A methionine, flexible and hydrophobic, sits where a helix gives way to a loop in ribosome-binding factor A from Bacteroidota. That loop and the neighbouring helices form the site for this ranked series of antibody Fv variants. All structures and outcomes here are computed predictions, plausible but untested by experiment.

Target sequence: MDSLRTTKISRLLQKELGELFRLETQKMRGMMISVTEVRVSPDLSIARVYLSIFPEDNSKAVIKAIQERAATVRFDLGKQVGSQLRKIPELIFHLDTSISYAERIDELLRQNPTSPVSEDEEQ

Starting Fv: VH: QVQLVQSGAEVKKPGASVKVSCKAFGYSFTNSDMHWVRQAPGQGLEWVGWIFYVIGKTNYAQKFQGRVTMTRDTSISTAYMELSRLRSDDTAVYYCARVLLFSRGSLIWGQGTMVTVSS VL: DIQMTQSPSSVSASVGDRVTIACRASESIRNELNWYQQRPGKAPQLLIYAATSLLSGVPSRFSGSGSGTDFTLTINSLQPEDFATYYCQQDLVESWTFGGGTKLEIK

Co-folded model of the target and the binder:
């Protein structure tokens, strides 16, 4: 029960946080941020959000900047999922280093089949 | 409480360069975008360029390509705009303007820096 | 580049009047439209962001409307401090563009 419920919530948050980051990065050509995994505590107090950041140079600085805005991201998330969740968890962001450049390009192509992100495709 | 303070007025000759600074007070600068906008006397607002402060990525208006460089020093919360090969029509007030990540309406402006180019 | 066309270029009005300023984008910018007030010798000040959202501390006589390509700033019951120049600006992308401005003058 709790494992199934937390799995469904994690998928919802992954989808909605993914959209929020996609919209934010539209204003920043040449940078991509994707949500690769969300792990939610059973009591919904904390959600650990794993991010893949391209280009990988300075990805640590970018994740630090995102964490400094975590309350704002959580507020925006609450506007998207507030009708589905009684409690919006606090967000803790982690860098996911397991995703290769090739996997990131494949994900971009699935989301935006005609995407003009040509410099990412040169690999 | 939160503010951007720009360097003082500059008078330059044609062909010279100017470097304007913009220092942030009252917040972490690492989570912001910095824009530079200018206004010639009696004229409208003109976007010069942008720097994503976190990683230093830049984008410049076509008109300034090759003459403008935007940088930042994260250790002192300061952004810079350098404009080279100055002409008399570069005479303007130069503003920095800051936007925070994920925060629509977080826009604040510096007080402006008058740059006068006299031939 | 996204072109921002602002009209009128100037308005002459009296205290208490209602003034409407129009702004048109050359392509859809959704709601990514800001309105600024600029008094002589001062930096621009944000009034409205996201087309309709009034910045905290801005009087309720200011309102914004529109989405897509057509936007309007309305000032109800003009006050002496409202005589300034107004700019629209798109921030859909980092390469900002501004309208040409509307100078609001006392009649």
């Amino acid at each position: 029960m709790d494992s199934l419920r937390t799995t469904k919530i994690s998928r919802l948050l992954q989808k909605e946080l993914g959209e929020l980051f996609r919209l934010e990065t539209q204003k920043m050509r040449g940078m991509m941020i994707s949500v690769t995994e969300v792990r939610v505590s059973p009591d919904l107090s904390i959600a650990r959000v794993y991010l893949s950041i391209f280009p990988e140079d300075n990805s640590k600085a970018v994740i630090k900047a995102i964490q400094e805005r975590a309350a704002t991201v959580r507020f925006d998330l609450g506007k998207q999922v507030g009708s589905q969740l009684r409690k919006i968890p606090e967000l803790i962001f982690h860098l996911d280093t397991s995703i290769s450049y090739a996997e990131r390009i494949d994900e971009l192509l699935r989301q935006n089949p005609t995407s003009p992100v040509s410099e990412d495709e040169e690999q | 409480q939160v503010q951007l303070v720009q360097s003082g007025a500059e008078v330059k000759k044609p062909g010279a360069s100017v470097k304007v600074s913009c220092k942030a007070f009252g917040y972490s600068f690492t989570n912001s975008d910095m824009h530079w906008v200018r206004q010639a006397p009696g004229q409208g607002l003109e976007w010069v360029g942008w720097i994503f402060y976190v990683i230093g990525k830049t984008n410049y208006a076509q008109k300034f390509q090759g003459r403008v460089t935007m940088t930042r020093d994260t250790s002192i919360s300061t952004a810079y705009m350098e404009l080279s090969r100055l002409r008399s029509d570069d005479t303007a007030v130069y503003y920095c303007a800051r936007v925070l990540l994920f925060s629509r309406g977080s826009l604040i402006w510096g007080q402006g820096t008058m740059v006068t180019v006299s031939s | 580049d996204i072109q921002m066309t602002q009209s009128p270029s100037s308005v002459s009005a009296s205290v208490g009047d209602r003034v409407t300023i129009a702004c048109r984008a050359s392509e859809s910018i959704r709601n990514e439209l800001n309105w600024y007030q600029q008094r002589p010798g001062k930096a621009p000040q944000l009034l409205i962001y996201a087309a309709t959202s009034l910045l905290s501390g801005v009087p309720s006589r200011f309102s914004g409307s529109g989405s897509g390509t057509d936007f309007t700033l309305t000032i109800n019951s003009l006050q002496p401090e409202d005589f300034a120049t107004y700019y629209c600006q798109q921030d859909l992308v980092e390469s900002w563009t501004f309208g040409g401005g509307t100078k609001l003058e006392i009649k």

Binder residues are marked HC (heavy chain) or LC (light chain), and unmarked residues belong to the target. Numbering is sequential along each chain, with no antibody scheme. Each step is compared with the parent, the best design up to that point. The starting design has no reliably predicted position on the target.

Step 1 concerns HC F52L, and predicted binding worsens. The substitution trades an aromatic ring in CDR-H2 for a smaller, branched side chain. Neither version can be placed on the target with confidence, so no contact explains the difference, and HC Phe52 stays.

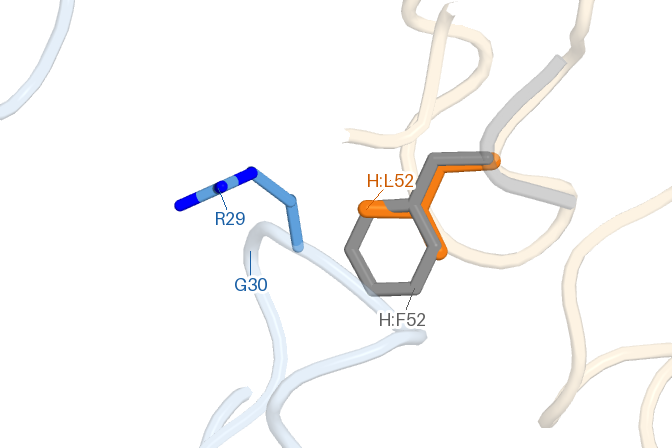
HC F52L near target Arg29 and Gly30, with the parent laid onto the new pose, the old side chain in gray, the new one in orange and target residues in blue. Here and below, any dashes link polar atoms that lie close in one sampled model; the text counts only contacts that most of the models share.

Carrying HC L100P/LC E94S in step 2, the binder is predicted to hold the target more strongly than the parent does. A pose now emerges, with HC Pro100 in CDR-H3 grazing Arg69 and LC Ser94 in CDR-L3 brushing Lys27. Proline may stiffen its loop, and serine may fit more easily than glutamate, but neither substitution can be credited separately. Both are carried forward.

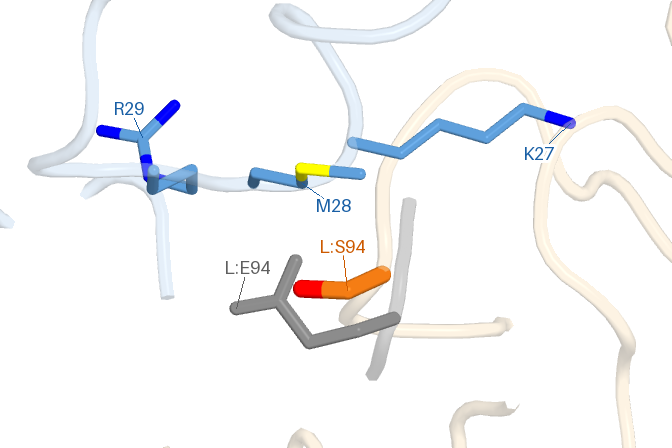
LC E94S with target Lys27, Met28 and Arg29.

The HC L107I variant of step 3 is modelled as a better binder than the parent. Neither leucine nor isoleucine at this CDR-H3 position keeps in contact with the target, so the contacts leave the gain unexplained. Isoleucine branches closer to the backbone and might influence the shape of the loop. This variant becomes the parent.

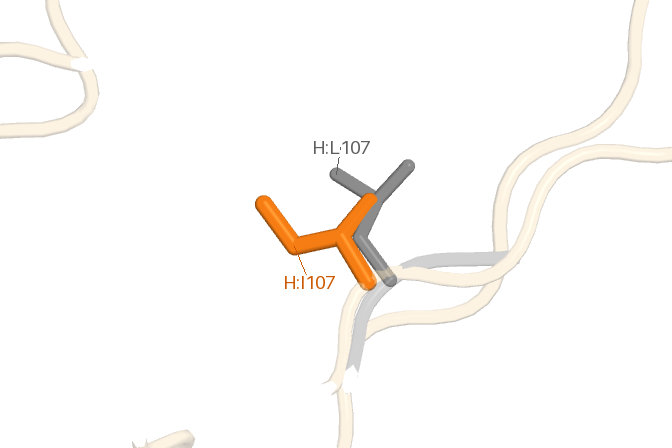
HC L107I, with no target residue near enough to be drawn.

With HC W50F in step 4, the computed complex seems more loosely bound. HC Trp50 in CDR-H2 rests against Met28, whereas the smaller phenylalanine only skims Lys27. Elsewhere, HC Leu101 meets Glu24 and HC Ser103 hydrogen-bonds to Arg69, while HC Arg104 leaves Thr72 and Phe75. The new contacts apparently cannot replace a broad indole ring against the methionine, and the tryptophan is kept.

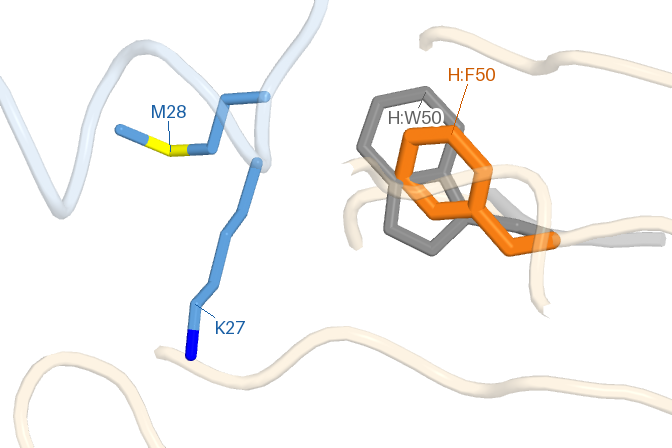
HC W50F with target Lys27 and Met28.

According to the structural model, HC N31S in step 5 leaves binding about unchanged. HC Asn31 in CDR-H1 lies against Ala65 and Arg69. Serine still touches Arg69 and hydrogen-bonds to Glu68 and the backbone of Ala65, but HC Leu101 loses Met28. The gains and losses may cancel, with either small polar residue suiting this helix face. The parent is retained.

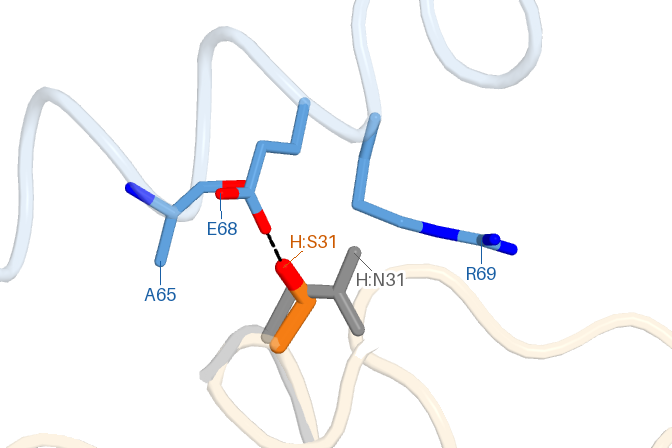
HC N31S with target Ala65, Glu68 and Arg69.

Step 6 turns to HC R104I, and modelled binding declines. The long side chain of HC Arg104 in CDR-H3 lies along Thr72 and Phe75, while isoleucine finds no lasting contact. A short, branched hydrocarbon probably suits this partly polar surface poorly. LC Asp91 gains a salt bridge to Lys27, but the variant still ranks lower and is dropped.

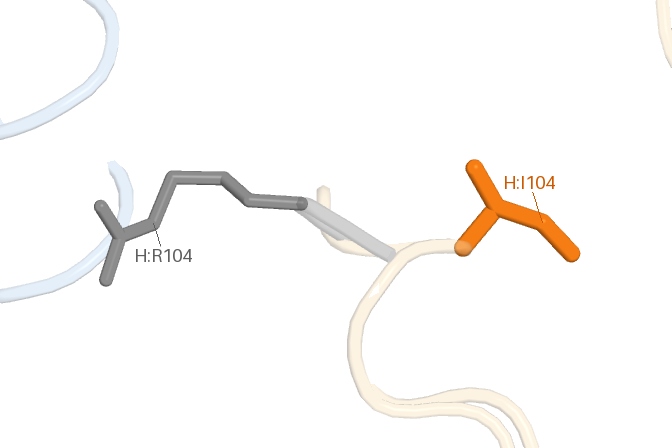
HC R104I, with the parent laid onto the new pose and no target residue close enough to show.

Bearing HC F52L in step 7, now on a parent with a defined pose, the binder forms a far weaker predicted interaction. HC Phe52 sits against Met28 and Met31, and with leucine there the Fv can no longer be placed reliably. Aromatic rings pair well with methionine sulfur, which suggests that hydrophobicity alone is insufficient here. The phenylalanine again stays.

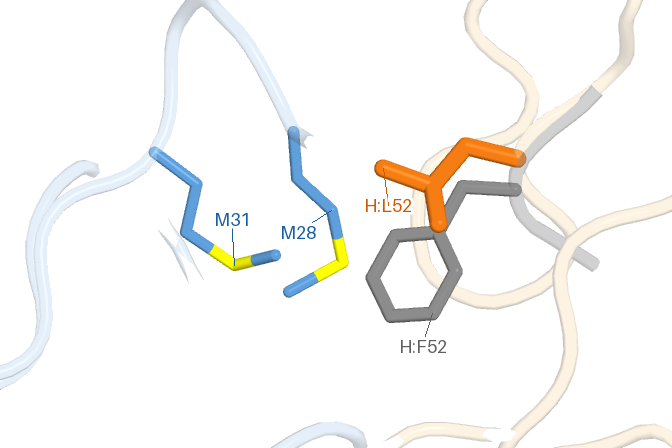
HC F52L with target Met28 and Met31.

In step 8, the LC D91G variant is expected to bind about as well as the parent. Aspartate and glycine at this CDR-L3 position both make only glancing contact with Lys27, so the carboxylate seems to add little in this background. HC Arg104 also slips off Thr72 and Phe75 without an evident net cost. The substitution is not taken forward.

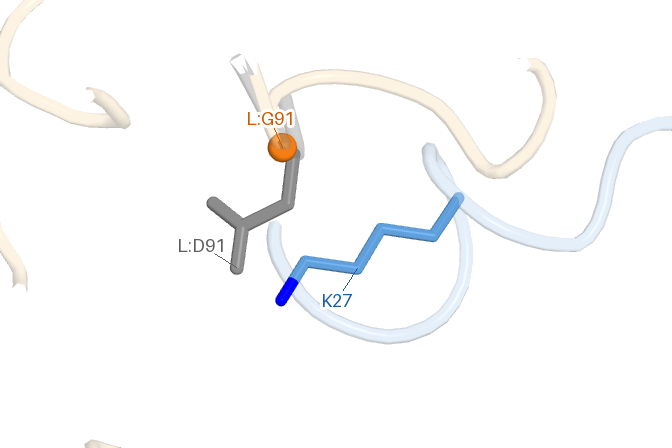
LC D91G with target Lys27.

With HC F102Y in step 9, the modelled complex looks far more loosely bound. HC Phe102 in CDR-H3 nestles against Phe21, Glu24 and Val73, and its backbone hydrogen-bonds to Glu24. Tyrosine adds only a hydroxyl, yet no dependable pose remains. The largely hydrophobic space between the helices probably lacks either the room or a hydrogen-bond partner for that group. The parent stands.

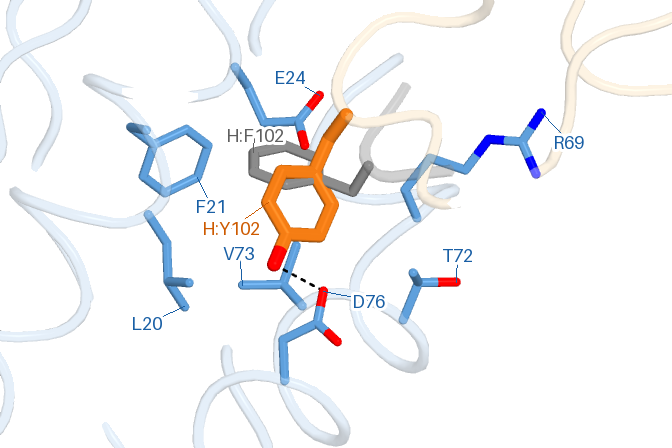
HC F102Y among target Leu20, Phe21, Glu24, Arg69, Thr72, Val73 and Asp76.

The model indicates that HC R104N in step 10 has little effect on binding. Asparagine gives up the arginine's packing against Thr72 and Phe75 and only brushes Thr72 and Asp76, while LC Asp91 gains a salt bridge to Lys27. That bridge also appears with isoleucine, so asparagine may fare better because it is polar and stays near the helix. The parent keeps its arginine.

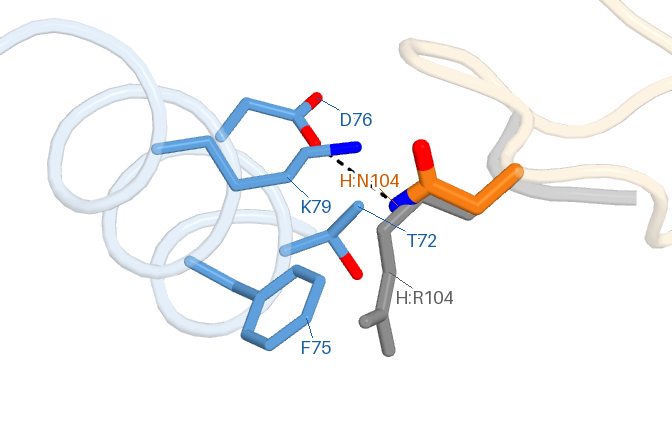
HC R104N with target Thr72, Phe75, Asp76 and Lys79.

The substitution in step 11 is LC E32W, and predicted binding worsens sharply. LC Glu32 in CDR-L1 forms a salt bridge with Lys27, whereas the tryptophan variant has no trustworthy pose. Losing the negative charge, crowding the lysine with a bulky ring, or both could be responsible. The glutamate is kept.

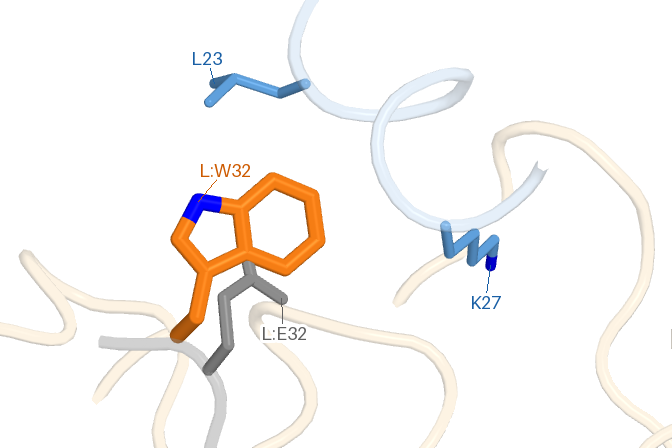
LC E32W with target Leu23 and Lys27.

Carrying HC R104Y in step 12, the binder makes a weaker computed interaction than the parent. Tyrosine leaves Thr72 and Phe75 and just reaches Glu24 on the other helix. The salt bridge from LC Asp91 to Lys27 appears again, but an aromatic ring seems a poor stand-in for the flexible, charged arginine. The variant is set aside.

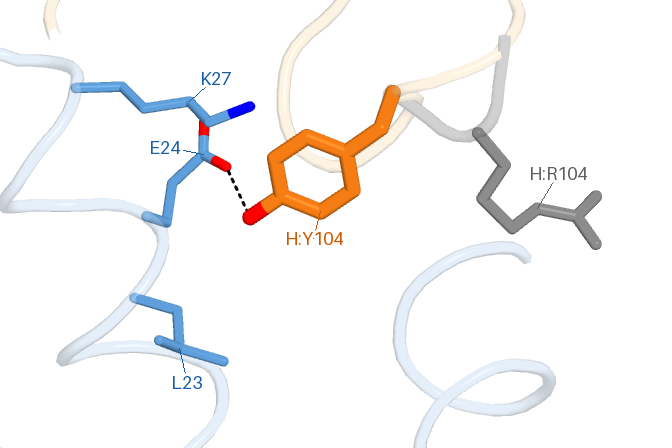
HC R104Y near target Leu23, Glu24 and Lys27, with the parent laid onto the new pose.

The HC N31K variant of step 13 is predicted to be a far worse binder than the parent. Asparagine fits against Ala65 and Arg69, but with lysine the placement of the Fv becomes uncertain. Since serine is tolerated, the likely trouble is lysine's length or its positive charge beside Arg69, despite the nearby Glu68. HC Asn31 remains.

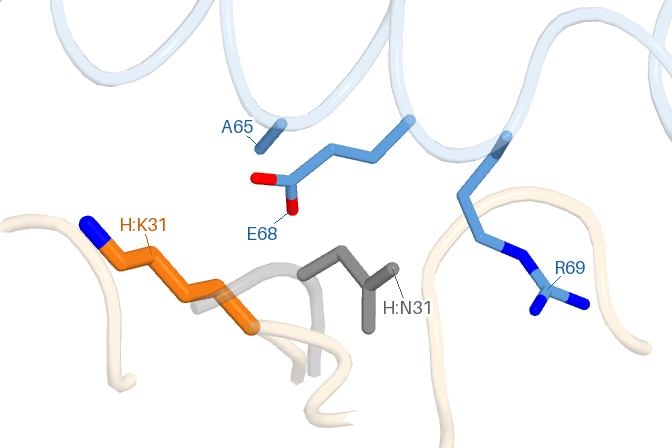
HC N31K with target Ala65, Glu68 and Arg69.

With HC S106D in step 14, the predicted complex seems more tightly bound. HC Ser106 in CDR-H3 has no stable contact with the target, whereas aspartate forms a salt bridge with Arg69. LC Asp91 also engages Lys27 through a salt bridge and a backbone hydrogen bond. Pairing these basic target residues with acids plausibly accounts for the gain, and this variant becomes the parent.

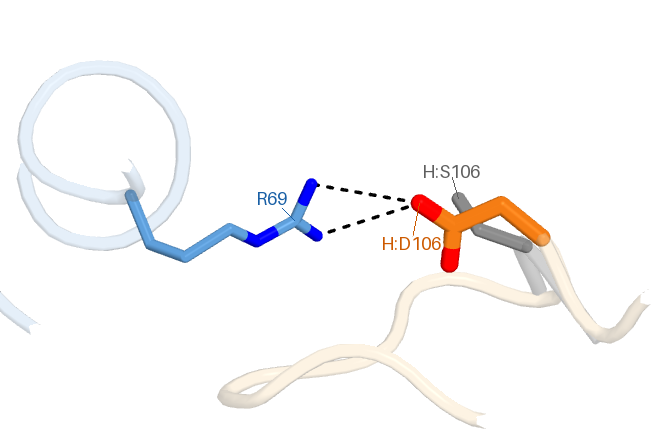
HC S106D with target Arg69.

According to the model, HC R104A in step 15 decreases binding. Alanine loses the contacts with Thr72 and Phe75 and makes no steady ones of its own. HC Phe102 picks up Ile66 but loses its backbone hydrogen bond to Arg69, and the backbones of LC Asp91 and LC Ser94 lose theirs to Lys27. The truncation thus appears to disturb the wider interface, and it is not kept.

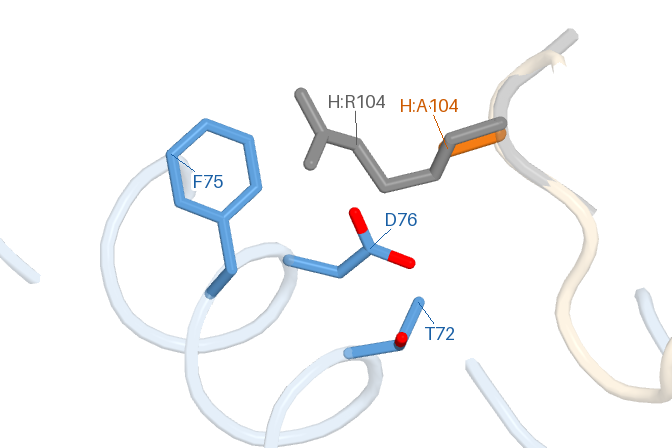
HC R104A with target Thr72, Phe75 and Asp76.

Step 16 concerns HC D33L, and predicted binding improves greatly. HC Asp33 in CDR-H1 has no persistent target contact, while leucine presses against Met28. Replacing a charge beside the methionine with a hydrocarbon probably makes this patch easier to bury. HC Asn31 also gains a hydrogen bond to Glu68, HC Phe52 reaches Val62, and HC Lys57 meets Met31. Hydrogen bonds from LC Arg30 to Gln26 and from LC Ser94 to the Lys27 backbone are lost. The substitution is carried forward.

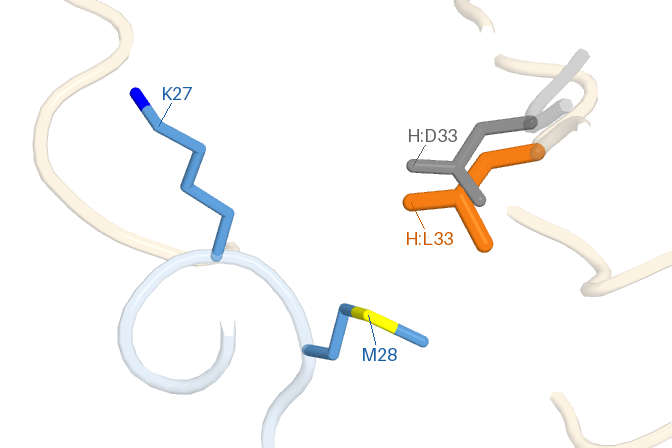
HC D33L with target Lys27 and Met28.

Bearing HC N59P in step 17, the binder is expected to interact more weakly than the parent. HC Asn59 in CDR-H2 leans on Arg29, and proline keeps no regular contact. HC Phe52 also parts from Val62, HC Lys57 from Met31, and HC Leu101 from Ile66. Proline restricts the backbone and lacks an amide hydrogen, so it may distort this segment and shift the fit. The asparagine stays.

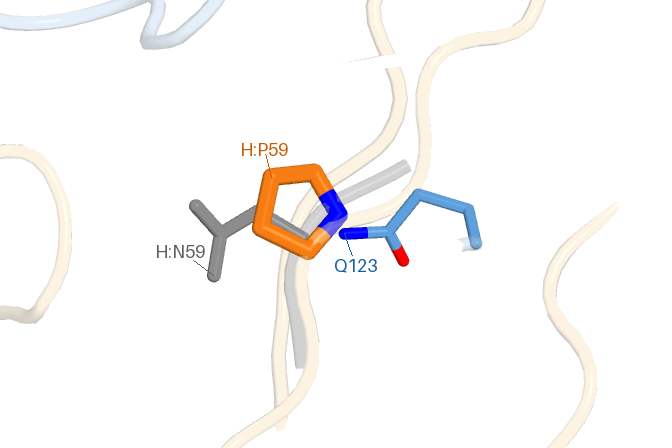
HC N59P near target Gln123, with the parent laid onto the new pose.

The best design overall is the variant from step 16, which carries HC D33L/L100P/S106D/L107I and LC E94S. Its predicted binding is far better than that of the start, and its interface is modelled with confidence.

Final Fv: VH: QVQLVQSGAEVKKPGASVKVSCKAFGYSFTNSLMHWVRQAPGQGLEWVGWIFYVIGKTNYAQKFQGRVTMTRDTSISTAYMELSRLRSDDTAVYYCARVPLFSRGDIIWGQGTMVTVSS VL: DIQMTQSPSSVSASVGDRVTIACRASESIRNELNWYQQRPGKAPQLLIYAATSLLSGVPSRFSGSGSGTDFTLTINSLQPEDFATYYCQQDLVSSWTFGGGTKLEIK

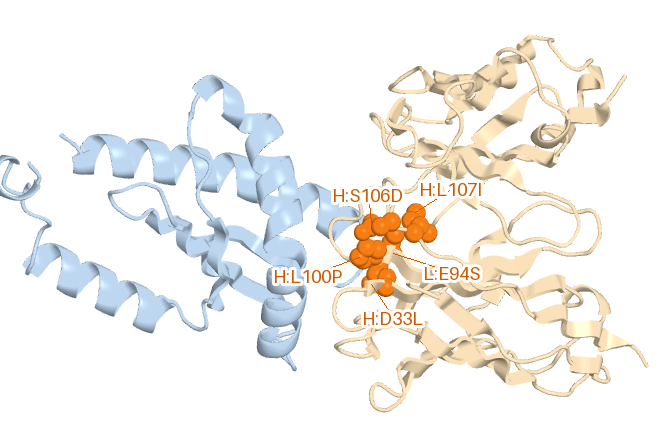
The whole final complex, with the target in pale blue, the binder in pale orange and the side chains that differ from the start as orange spheres.

The predictions favor a hydrophobic cover for Met28, supplied by HC Leu33, HC Trp50, HC Phe52 and HC Leu101, with HC Phe52 extending to Met31 and Val62. They also favor phenylalanine at HC 102, set against Phe21 and Val73 while its backbone hydrogen-bonds to Glu24 and Arg69.

Around this core, the preferred designs meet the target's positive charges with acids: HC Asp106 for Arg69 and LC Glu32 for Lys27. LC Asp91 also pairs with Lys27 in the final design, although glycine is tolerated there in an earlier parent. HC 31 suits a small polar residue such as asparagine or serine. HC 104 suits arginine, which in the final model lies on Thr72 and Phe75 and bridges to Asp76 despite the like charge of nearby Lys79; asparagine does about as well where tried. HC Ile107 and the pair HC Pro100 and LC Ser94 are favored for less certain reasons.

The predictions weigh most heavily against leucine at HC 52, tyrosine at HC 102, lysine at HC 31 and tryptophan at LC 32. They also argue against a smaller ring at HC 50, proline at HC 59, and isoleucine, tyrosine or alanine at HC 104.